The target, a DUF6265 domain-containing protein from Flavobacterium: MKKTIMLFGVLALISCQNKSDKQFEKLEKMNWLIGQWENTTPEGYLTEIWTKTNDSTFSGQTYFIINKKDTVHNESIVLTQVNDDLIYRPTVKGQNNDEPVDFKLTSEAENNFAFENPKHDYPQKIVYKKVNEKSLVATISGKQQGKPSTESYPMQKK

The starting binder, a nanobody: QVQLQESGGGSVQAGGSLKLSCAASGRSLGAYAMGWFRQAPGQDREFVATIRIIGSTDYADSVKGRFTISRDNAKNTGYLQMNSLKPEDTAVYYCAAKKRLFGSIYDNADYWGQGTQVTVSS

Modelled complex:
Amino acid sequence: MKKTIMLFGVLALISCQNKSDKQFEKLEKMNWLIGQWENTTPEGYLTEIWTKTNDSTFSGQTYFIINKKDTVHNESIVLTQVNDDLIYRPTVKGQNNDEPVDFKLTSEAENNFAFENPKHDYPQKIVYKKVNEKSLVATISGKQQGKPSTESYPMQKK
Amino acid sequence: QVQLQESGGGSVQAGGSLKLSCAASGRSLGAYAMGWFRQAPGQDREFVATIRIIGSTDYADSVKGRFTISRDNAKNTGYLQMNSLKPEDTAVYYCAAKKRLFGSIYDNADYWGQGTQVTVSS
């Protein structure tokens, strides 16, 4: 009789633990982003490094390097899923009093992950498009002083 | 804090060319979006050209095809090549910079040079 009671208690614990793993589906669709990405131009070297911080959060770090050693831009990014929302949260040194700006996922169709903040000065939209396992295009867009603008940054996985 | 100093202004006849320079000191110009603006007497300051940190450019419609913005990060200097000059290009030209990885300078900037006069006569 005592062994049968212990078996029912163990099954209940297993059932409760399994539900929490499904809460981060939107972030998990972006697992391909983990790694180091780069783009080299005559102006300099752009790199963006993504790591998994925990089950609900990726951390990104973007650098722009000129003259092969001078880091002239440093941006940190928190990509986190809270309930059903996936939030892209950049912090750029020297902008917005070093405070983060939140962009919310609005579309995830066909490896095209769009994040928006219509209240932001510029950009109001950031898109990460997975082209293949080794290639992405990051696109920013919106209005800048009333003028529509869009810029794209192709990157290759290192 | 970056300091900007323009040079290369002067007088030229219509159809001529000038090349403006913007020497930067204190900080690397490559850390900034850069632009050229101009102001004629009695007019608002207007956008001329911009170059983004990663090298892409944009121009006012009035100068497209005639003006070219460029930057040499090794010399810490920006440039505006002005060809096929017209009397309506007469203005004080200002170099400007803003710390912005994405986007451009279209109406304001954090740092400004003191300006250089360009005069185009008929």
């Amino acid at each position: 009789m005592k062994k049968t009671i212990m078996l029912f208690g163990v099954l209940a614990l297993i059932s409760c633990q399994n539900k929490s793993d499904k809460q981060f589906e939107k972030l998990e669709k972006m697992n391909w982003l983990i790694g180091q990405w780069e783009n080299t131009t005559p102006e300099g070297y752009l790199t963006e490094i993504w790591t998994k911080t925990n089950d609900s959060t990726f951390s990104g770090q973007t650098y722009f390097i000129i003259n092969k050693k001078d880091t002239v831009h440093n941006e940190s990014i928190v990509l986190t899923q809270v309930n059903d929302d996936l939030i892209y949260r950049p912090t750029v040194k020297g902008q917005n009093n070093d405070e983060p700006v939140d962009f919310k996922l609005t579309s995830e169709a066909e490896n095209n992950f769009a994040f928006e903040n219509p209240k932001h000065d510029y950009p109001q939209k950031i898109v990460y498009k997975k082209v293949n396992e080794k290639s992405l295009v990051a696109t920013i867009s919106g209005k800048q002083q009333g003028k529509p603008s869009t810029e794209s940054y192709p990157m290759q996985k290192k | 804090q970056v300091q900007l100093q323009e040079s290369g202004g002067g007088s030229v006849q219509a159809g001529g060319s000038l090349k403006l320079s913007c020497a930067a000191s204190g900080r690397s110009l490559g850390a900034y979006a850069m632009g050229w603006f101009r102001q004629a007497p009695g007019q608002d300051r207007e956008f001329v050209a911009t170059i983004r940190i990663i090298g892409s450019t944009d121009y006012a419609d009035s100068v497209k095809g005639r003006f070219t913005i460029s930057r040499d990060n090794a010399k810490n200097t920006g440039y505006l090549q002005m060809n096929s000059l017209k009397p309506e290009d007469t203005a004080v030209y200002y170099c400007a910079a803003k710390k912005r990885l994405f986007g451009s300078i279209y109406d304001n900037a954090d740092y400004w040079g003191q300006g250089t006069q360009v005069t185009v006569s008929s």

The site lay mostly on the target's β-strands, where Leu46, Phe64, Ile140 and Tyr153 offered nonpolar surface alongside the polar His73, Glu75, Gln144 and Glu151. The nanobody engaged it chiefly through CDR2 and CDR3. Residues are numbered sequentially along each chain, not by an antibody scheme. Nothing was measured: all structures and effects on binding were computed.

The first variant had tyrosine in place of Leu101, a CDR3 residue that rested against the target's His73. Binding was predicted to stay about the same, and leucine was retained. The ring reached both Phe64 and His73 of the target, and binder Asn73 met target Ile66, but the added contacts brought no evident benefit.

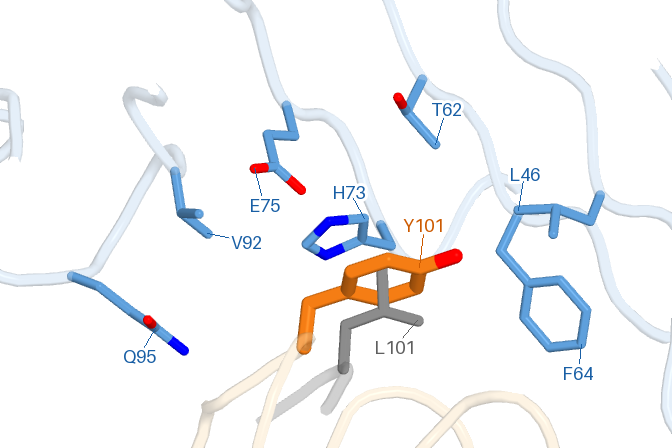
Tyrosine (orange) in place of Leu101 (gray), with target residues, including Phe64 and His73, in blue. Only one of the repeated predictions is pictured each time, with dashes for its possible hydrogen bonds; only those that persist from model to model count as bonds in the text.

Phenylalanine was tried in place of Tyr106, which lay in CDR3 against the target's Gln144 and Lys147. The substitution was computed to be roughly neutral and was set aside. The ring kept only the Gln144 contact, while binder Asn73 again met target Ile66. The hydroxyl apparently contributed little.

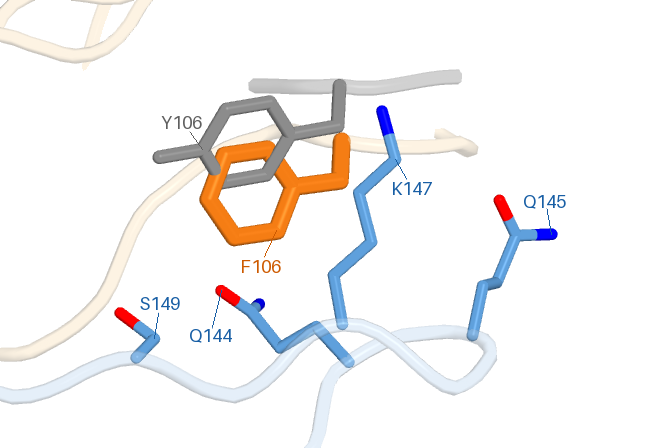
Phenylalanine in place of Tyr106, with target Gln144 and Lys147.

Lysine in place of Leu101, the neighbor of target His73, was predicted to diminish binding. The complex could not be modelled with confidence, but a charged side chain plausibly suited the nearby aromatic surface poorly.

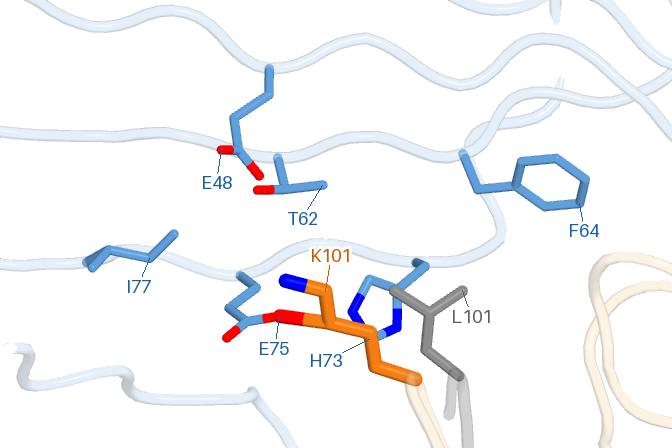
Lysine in place of Leu101, with target Phe64, His73 and Glu75.

Next came phenylalanine in place of Leu101, at the same contact with target His73. This was computed to be favorable, and the variant became the working design. Phe101 lay against the target's Phe64 and His73, and binder Tyr106 gained a backbone hydrogen bond to target Gln145. Tyrosine had reached the same aromatic pair without benefit, suggesting that its hydroxyl carried a cost, perhaps in shedding water, that offset the ring's gain.

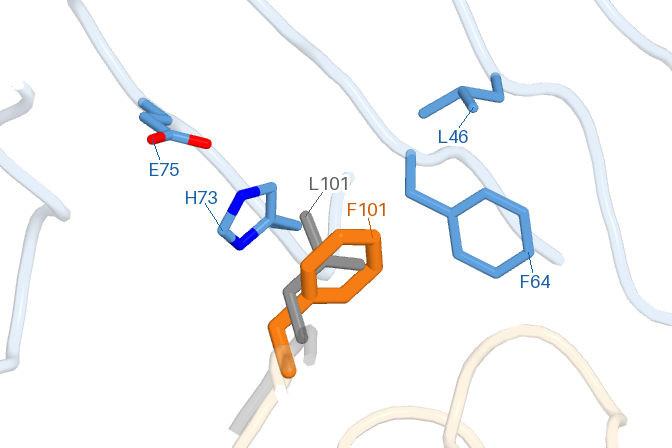
Phenylalanine in place of Leu101, with target Phe64 and His73.

In CDR2, glycine was put in place of Ile54, which nestled against the target's Phe64 and Tyr153. Predicted binding diminished. Glycine only grazed the target's Thr41, Glu43 and Phe64, and the new backbone bond from binder Tyr106 disappeared. Lost nonpolar packing was the likely cause.

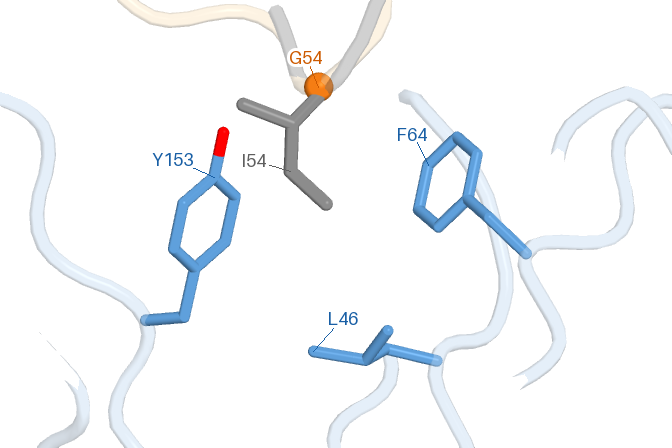
Glycine in place of Ile54, with target Leu46, Phe64 and Tyr153.

Another variant carried tryptophan in place of Tyr106, which touched the target's Gln144 and Lys147 and bonded through its backbone to Gln145. It was predicted to boost binding and was carried forward. Trp106 kept both packing partners and formed a hydrogen bond to Gln144, although the Gln145 bond was lost, as was a salt bridge from binder Asp58 to target Lys147. The broader ring and new bond may have outweighed those losses.

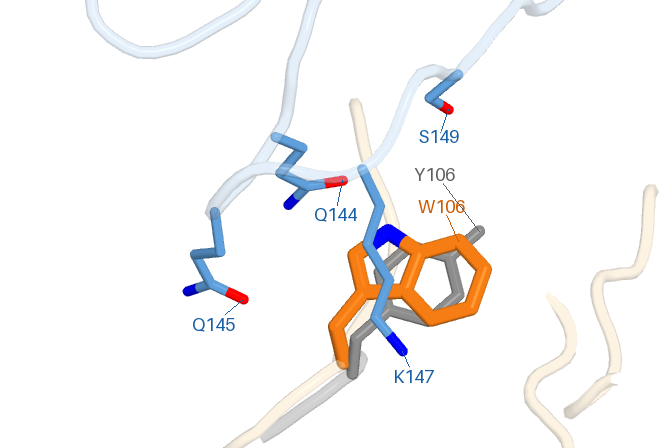
Tryptophan in place of Tyr106, with target Gln144, Gln145 and Lys147.

Histidine was then put in place of Gly103, whose backbone in CDR3 formed a hydrogen bond to the target's Glu151. The result was computed to be strongly unfavorable. No reliable binding geometry emerged; possibly the loop could not accommodate a side chain here without rearranging.

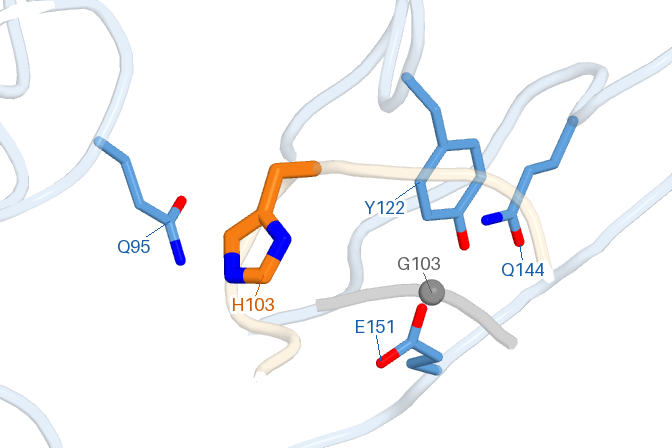
Histidine in place of Gly103, laid onto the earlier design's pose, with target Tyr122, Gln144 and Glu151.

Aspartate in place of Gly55, a CDR2 residue that just brushed the target's Glu43, was predicted to diminish binding greatly. The nanobody's placement became uncertain. Repulsion between the two carboxylates was one possible cause, and loss of glycine's backbone freedom another.

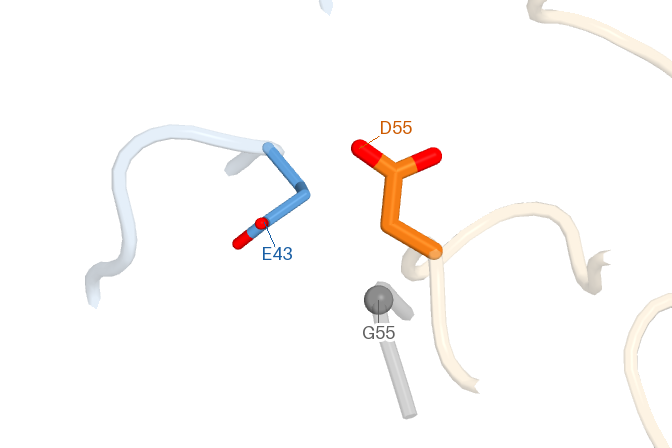
Aspartate in place of Gly55, with target Glu43.

One variant combined tyrosine in place of Arg52 with methionine in place of Ile54, both in CDR2. The arginine had lain against target Glu151 in a salt bridge and bonded to target Ser149; the isoleucine had touched target Phe64 and Tyr153. Together the substitutions were computed to be unfavorable. Tyr52 kept both partners but lacked the salt bridge, while Met54 added target Leu46. Binder Arg100 gained a bond to the backbone of target Tyr122, but binder Phe102 left target His73 and Trp106 lost its hydrogen bond. The missing charge pair was a plausible cause, though neither substitution was tested alone.

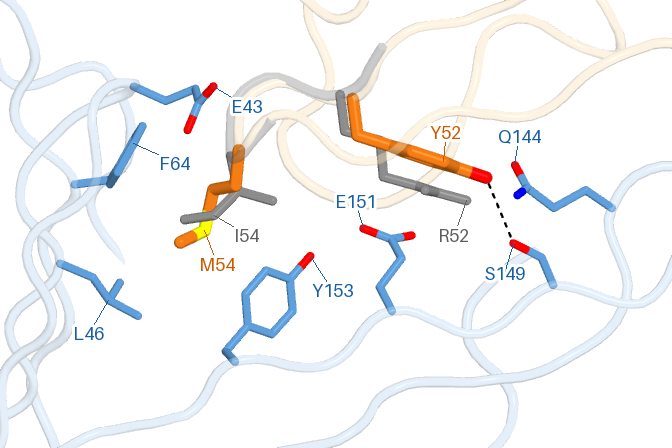
Tyrosine in place of Arg52 and methionine in place of Ile54, with target Leu46, Phe64, Glu151 and Tyr153.

In CDR3, tyrosine in place of Phe102 was paired with asparagine in place of Ser104. The phenylalanine had sat against the target's His73, Ile140 and Tyr153, and the serine's backbone had bonded to target Gln144. The pair was predicted to boost binding, and both entered the working design. Tyr102 preserved the ring's contacts, reached target Glu75, and formed hydrogen bonds to His73 and Glu75. Asn104 kept the backbone bond. A hydroxyl with polar partners could explain the gain, but its share could not be separated from the asparagine's.

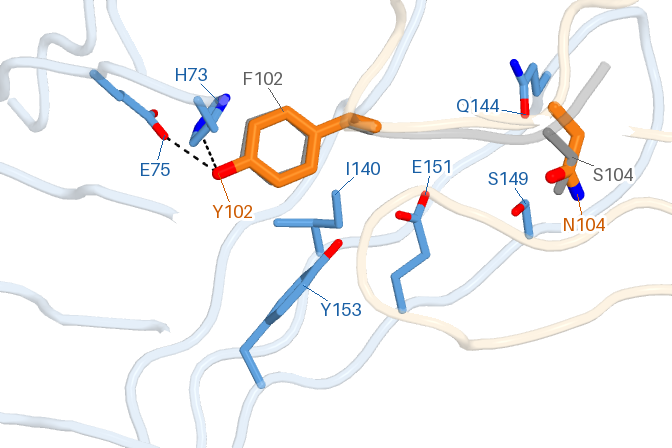
Tyrosine in place of Phe102 and asparagine in place of Ser104, with target His73, Glu75 and Gln144.

Valine in place of Ile53, which touched target Phe64 from CDR2, came with leucine in place of Tyr102, which spanned target His73, Glu75, Ile140 and Tyr153. Computed binding diminished sharply. Val53 still met Phe64, and binder Asn73 bonded to the backbone of target Glu43, but Leu102 retained only Ile140 and Tyr153. Losing the ring and its hydrogen bonds probably mattered, though the smaller valine may have contributed.

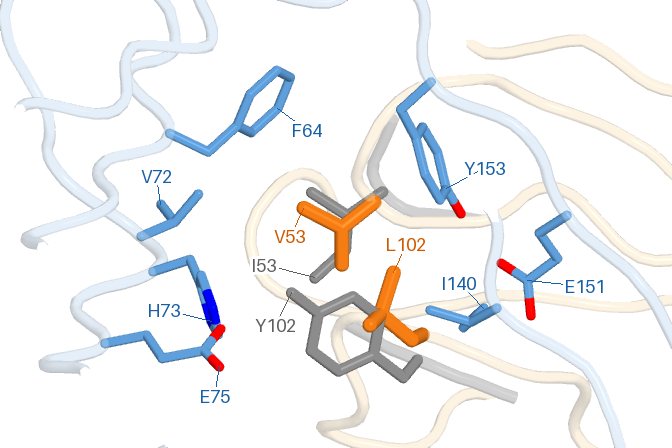
Valine in place of Ile53 and leucine in place of Tyr102, with target Phe64, His73, Glu75 and Ile140.

Arginine in place of Ile54 was combined with threonine in place of Trp106. The isoleucine adjoined target Phe64 and Tyr153, whereas the tryptophan by now only skimmed target Gln145. This combination was computed to be unfavorable. Arg54 lay along the target's Leu46, Phe64 and Tyr153, and Thr106 made glancing contact with its Gln144 and Gln145. A charge on nonpolar surface may have been costly, but the two effects were not separated.

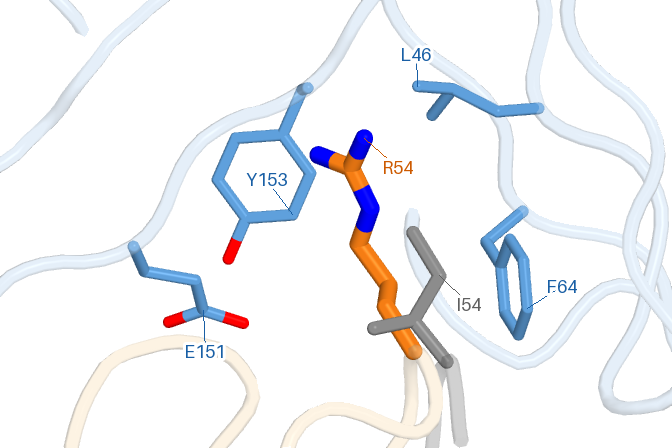
Arginine in place of Ile54, with target Leu46, Phe64 and Tyr153.

A further variant had tyrosine in place of Gly30, which grazed target Ile66 from CDR1, and glutamine in place of Phe101, the partner of target Phe64 and His73. It was predicted to diminish binding severely. With no dependable model of the complex, lost aromatic packing could not be distinguished from crowding in CDR1.

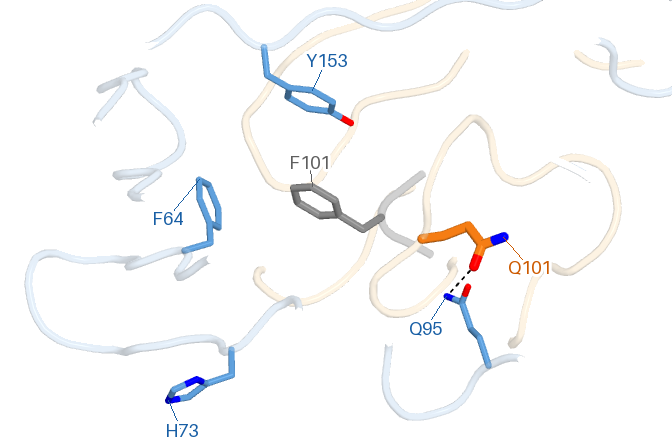
Glutamine in place of Phe101, with target Phe64 and His73.

Leucine in place of Ile54, beside target Phe64 and Tyr153, accompanied asparagine in place of Asp107, a CDR3 residue hydrogen-bonded to target Gln145. The computed effect was unfavorable. Leu54 added target Leu46, and binder Asn73 bonded to the backbone of target Glu43, but Asn107 found no lasting partner and binder Tyr102 parted from target His73. Either the lost aspartate bond or a shift caused by leucine's different branching could have been responsible.

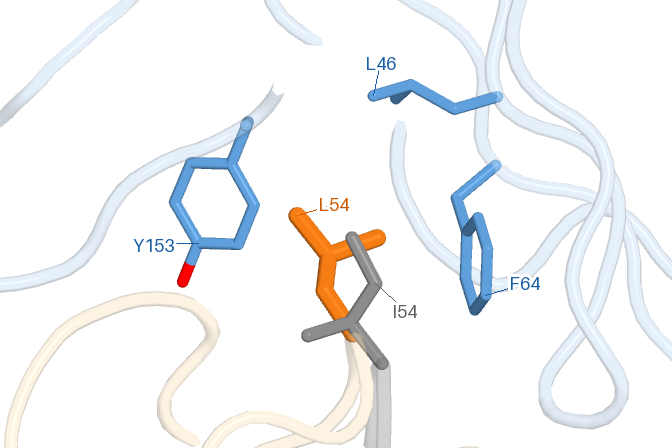
Leucine in place of Ile54, with target Leu46, Phe64 and Tyr153.

Tryptophan in place of Gly103, whose backbone bonded to target Glu151, was predicted to diminish binding. The indole reached the target's Tyr122, Gln144 and Gln145, and binder Ser56 and Arg100 gained contacts, but the backbone bond was gone. Taken with the histidine variant, this suggested that a close backbone approach mattered more here than added surface.

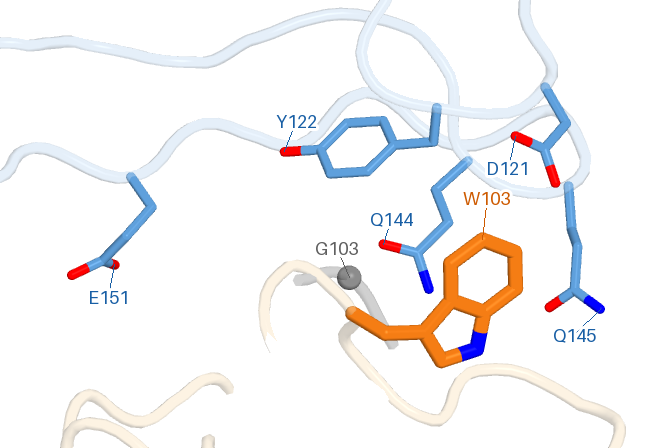
Tryptophan in place of Gly103, with target Tyr122, Gln144, Gln145 and Glu151.

The best design overall carried Phe101, Tyr102, Asn104 and Trp106: QVQLQESGGGSVQAGGSLKLSCAASGRSLGAYAMGWFRQAPGQDREFVATIRIIGSTDYADSVKGRFTISRDNAKNTGYLQMNSLKPEDTAVYYCAAKKRFYGNIWDNADYWGQGTQVTVSS

Together, these substitutions were predicted to boost binding greatly over the starting nanobody, with moderate confidence in the modelled interface.

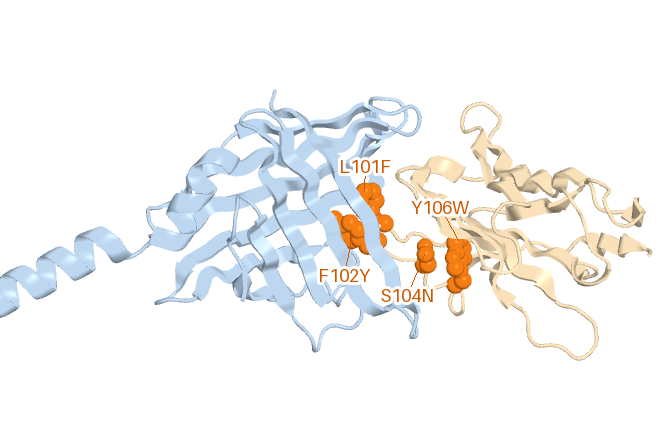
The final complex, with the target pale blue, the binder pale orange and the substituted side chains as orange spheres.

The predictions favored a binder that covered the target's Phe64 and Tyr153 with nonpolar groups and satisfied the polar residues nearby. Binder Ile53, Ile54 and Phe101 supplied the cover, while Tyr102 combined ring packing with hydrogen bonds to target His73 and Glu75. Target Glu151 was best met by the binder's positive Arg52 and the backbone of Gly103, and target Gln144 and Gln145 by the backbone at binder position 104 and by Asp107. Tryptophan was preferred at 106, although its close contacts did not persist. The predictions disfavored bulk at binder position 103, an acid at 55, a positive charge at 101 and removal of the side chain at 54. Less directly, paired substitutions argued against replacing Ile54 or giving up the charges at 52 and 107 or the rings at 101 and 102.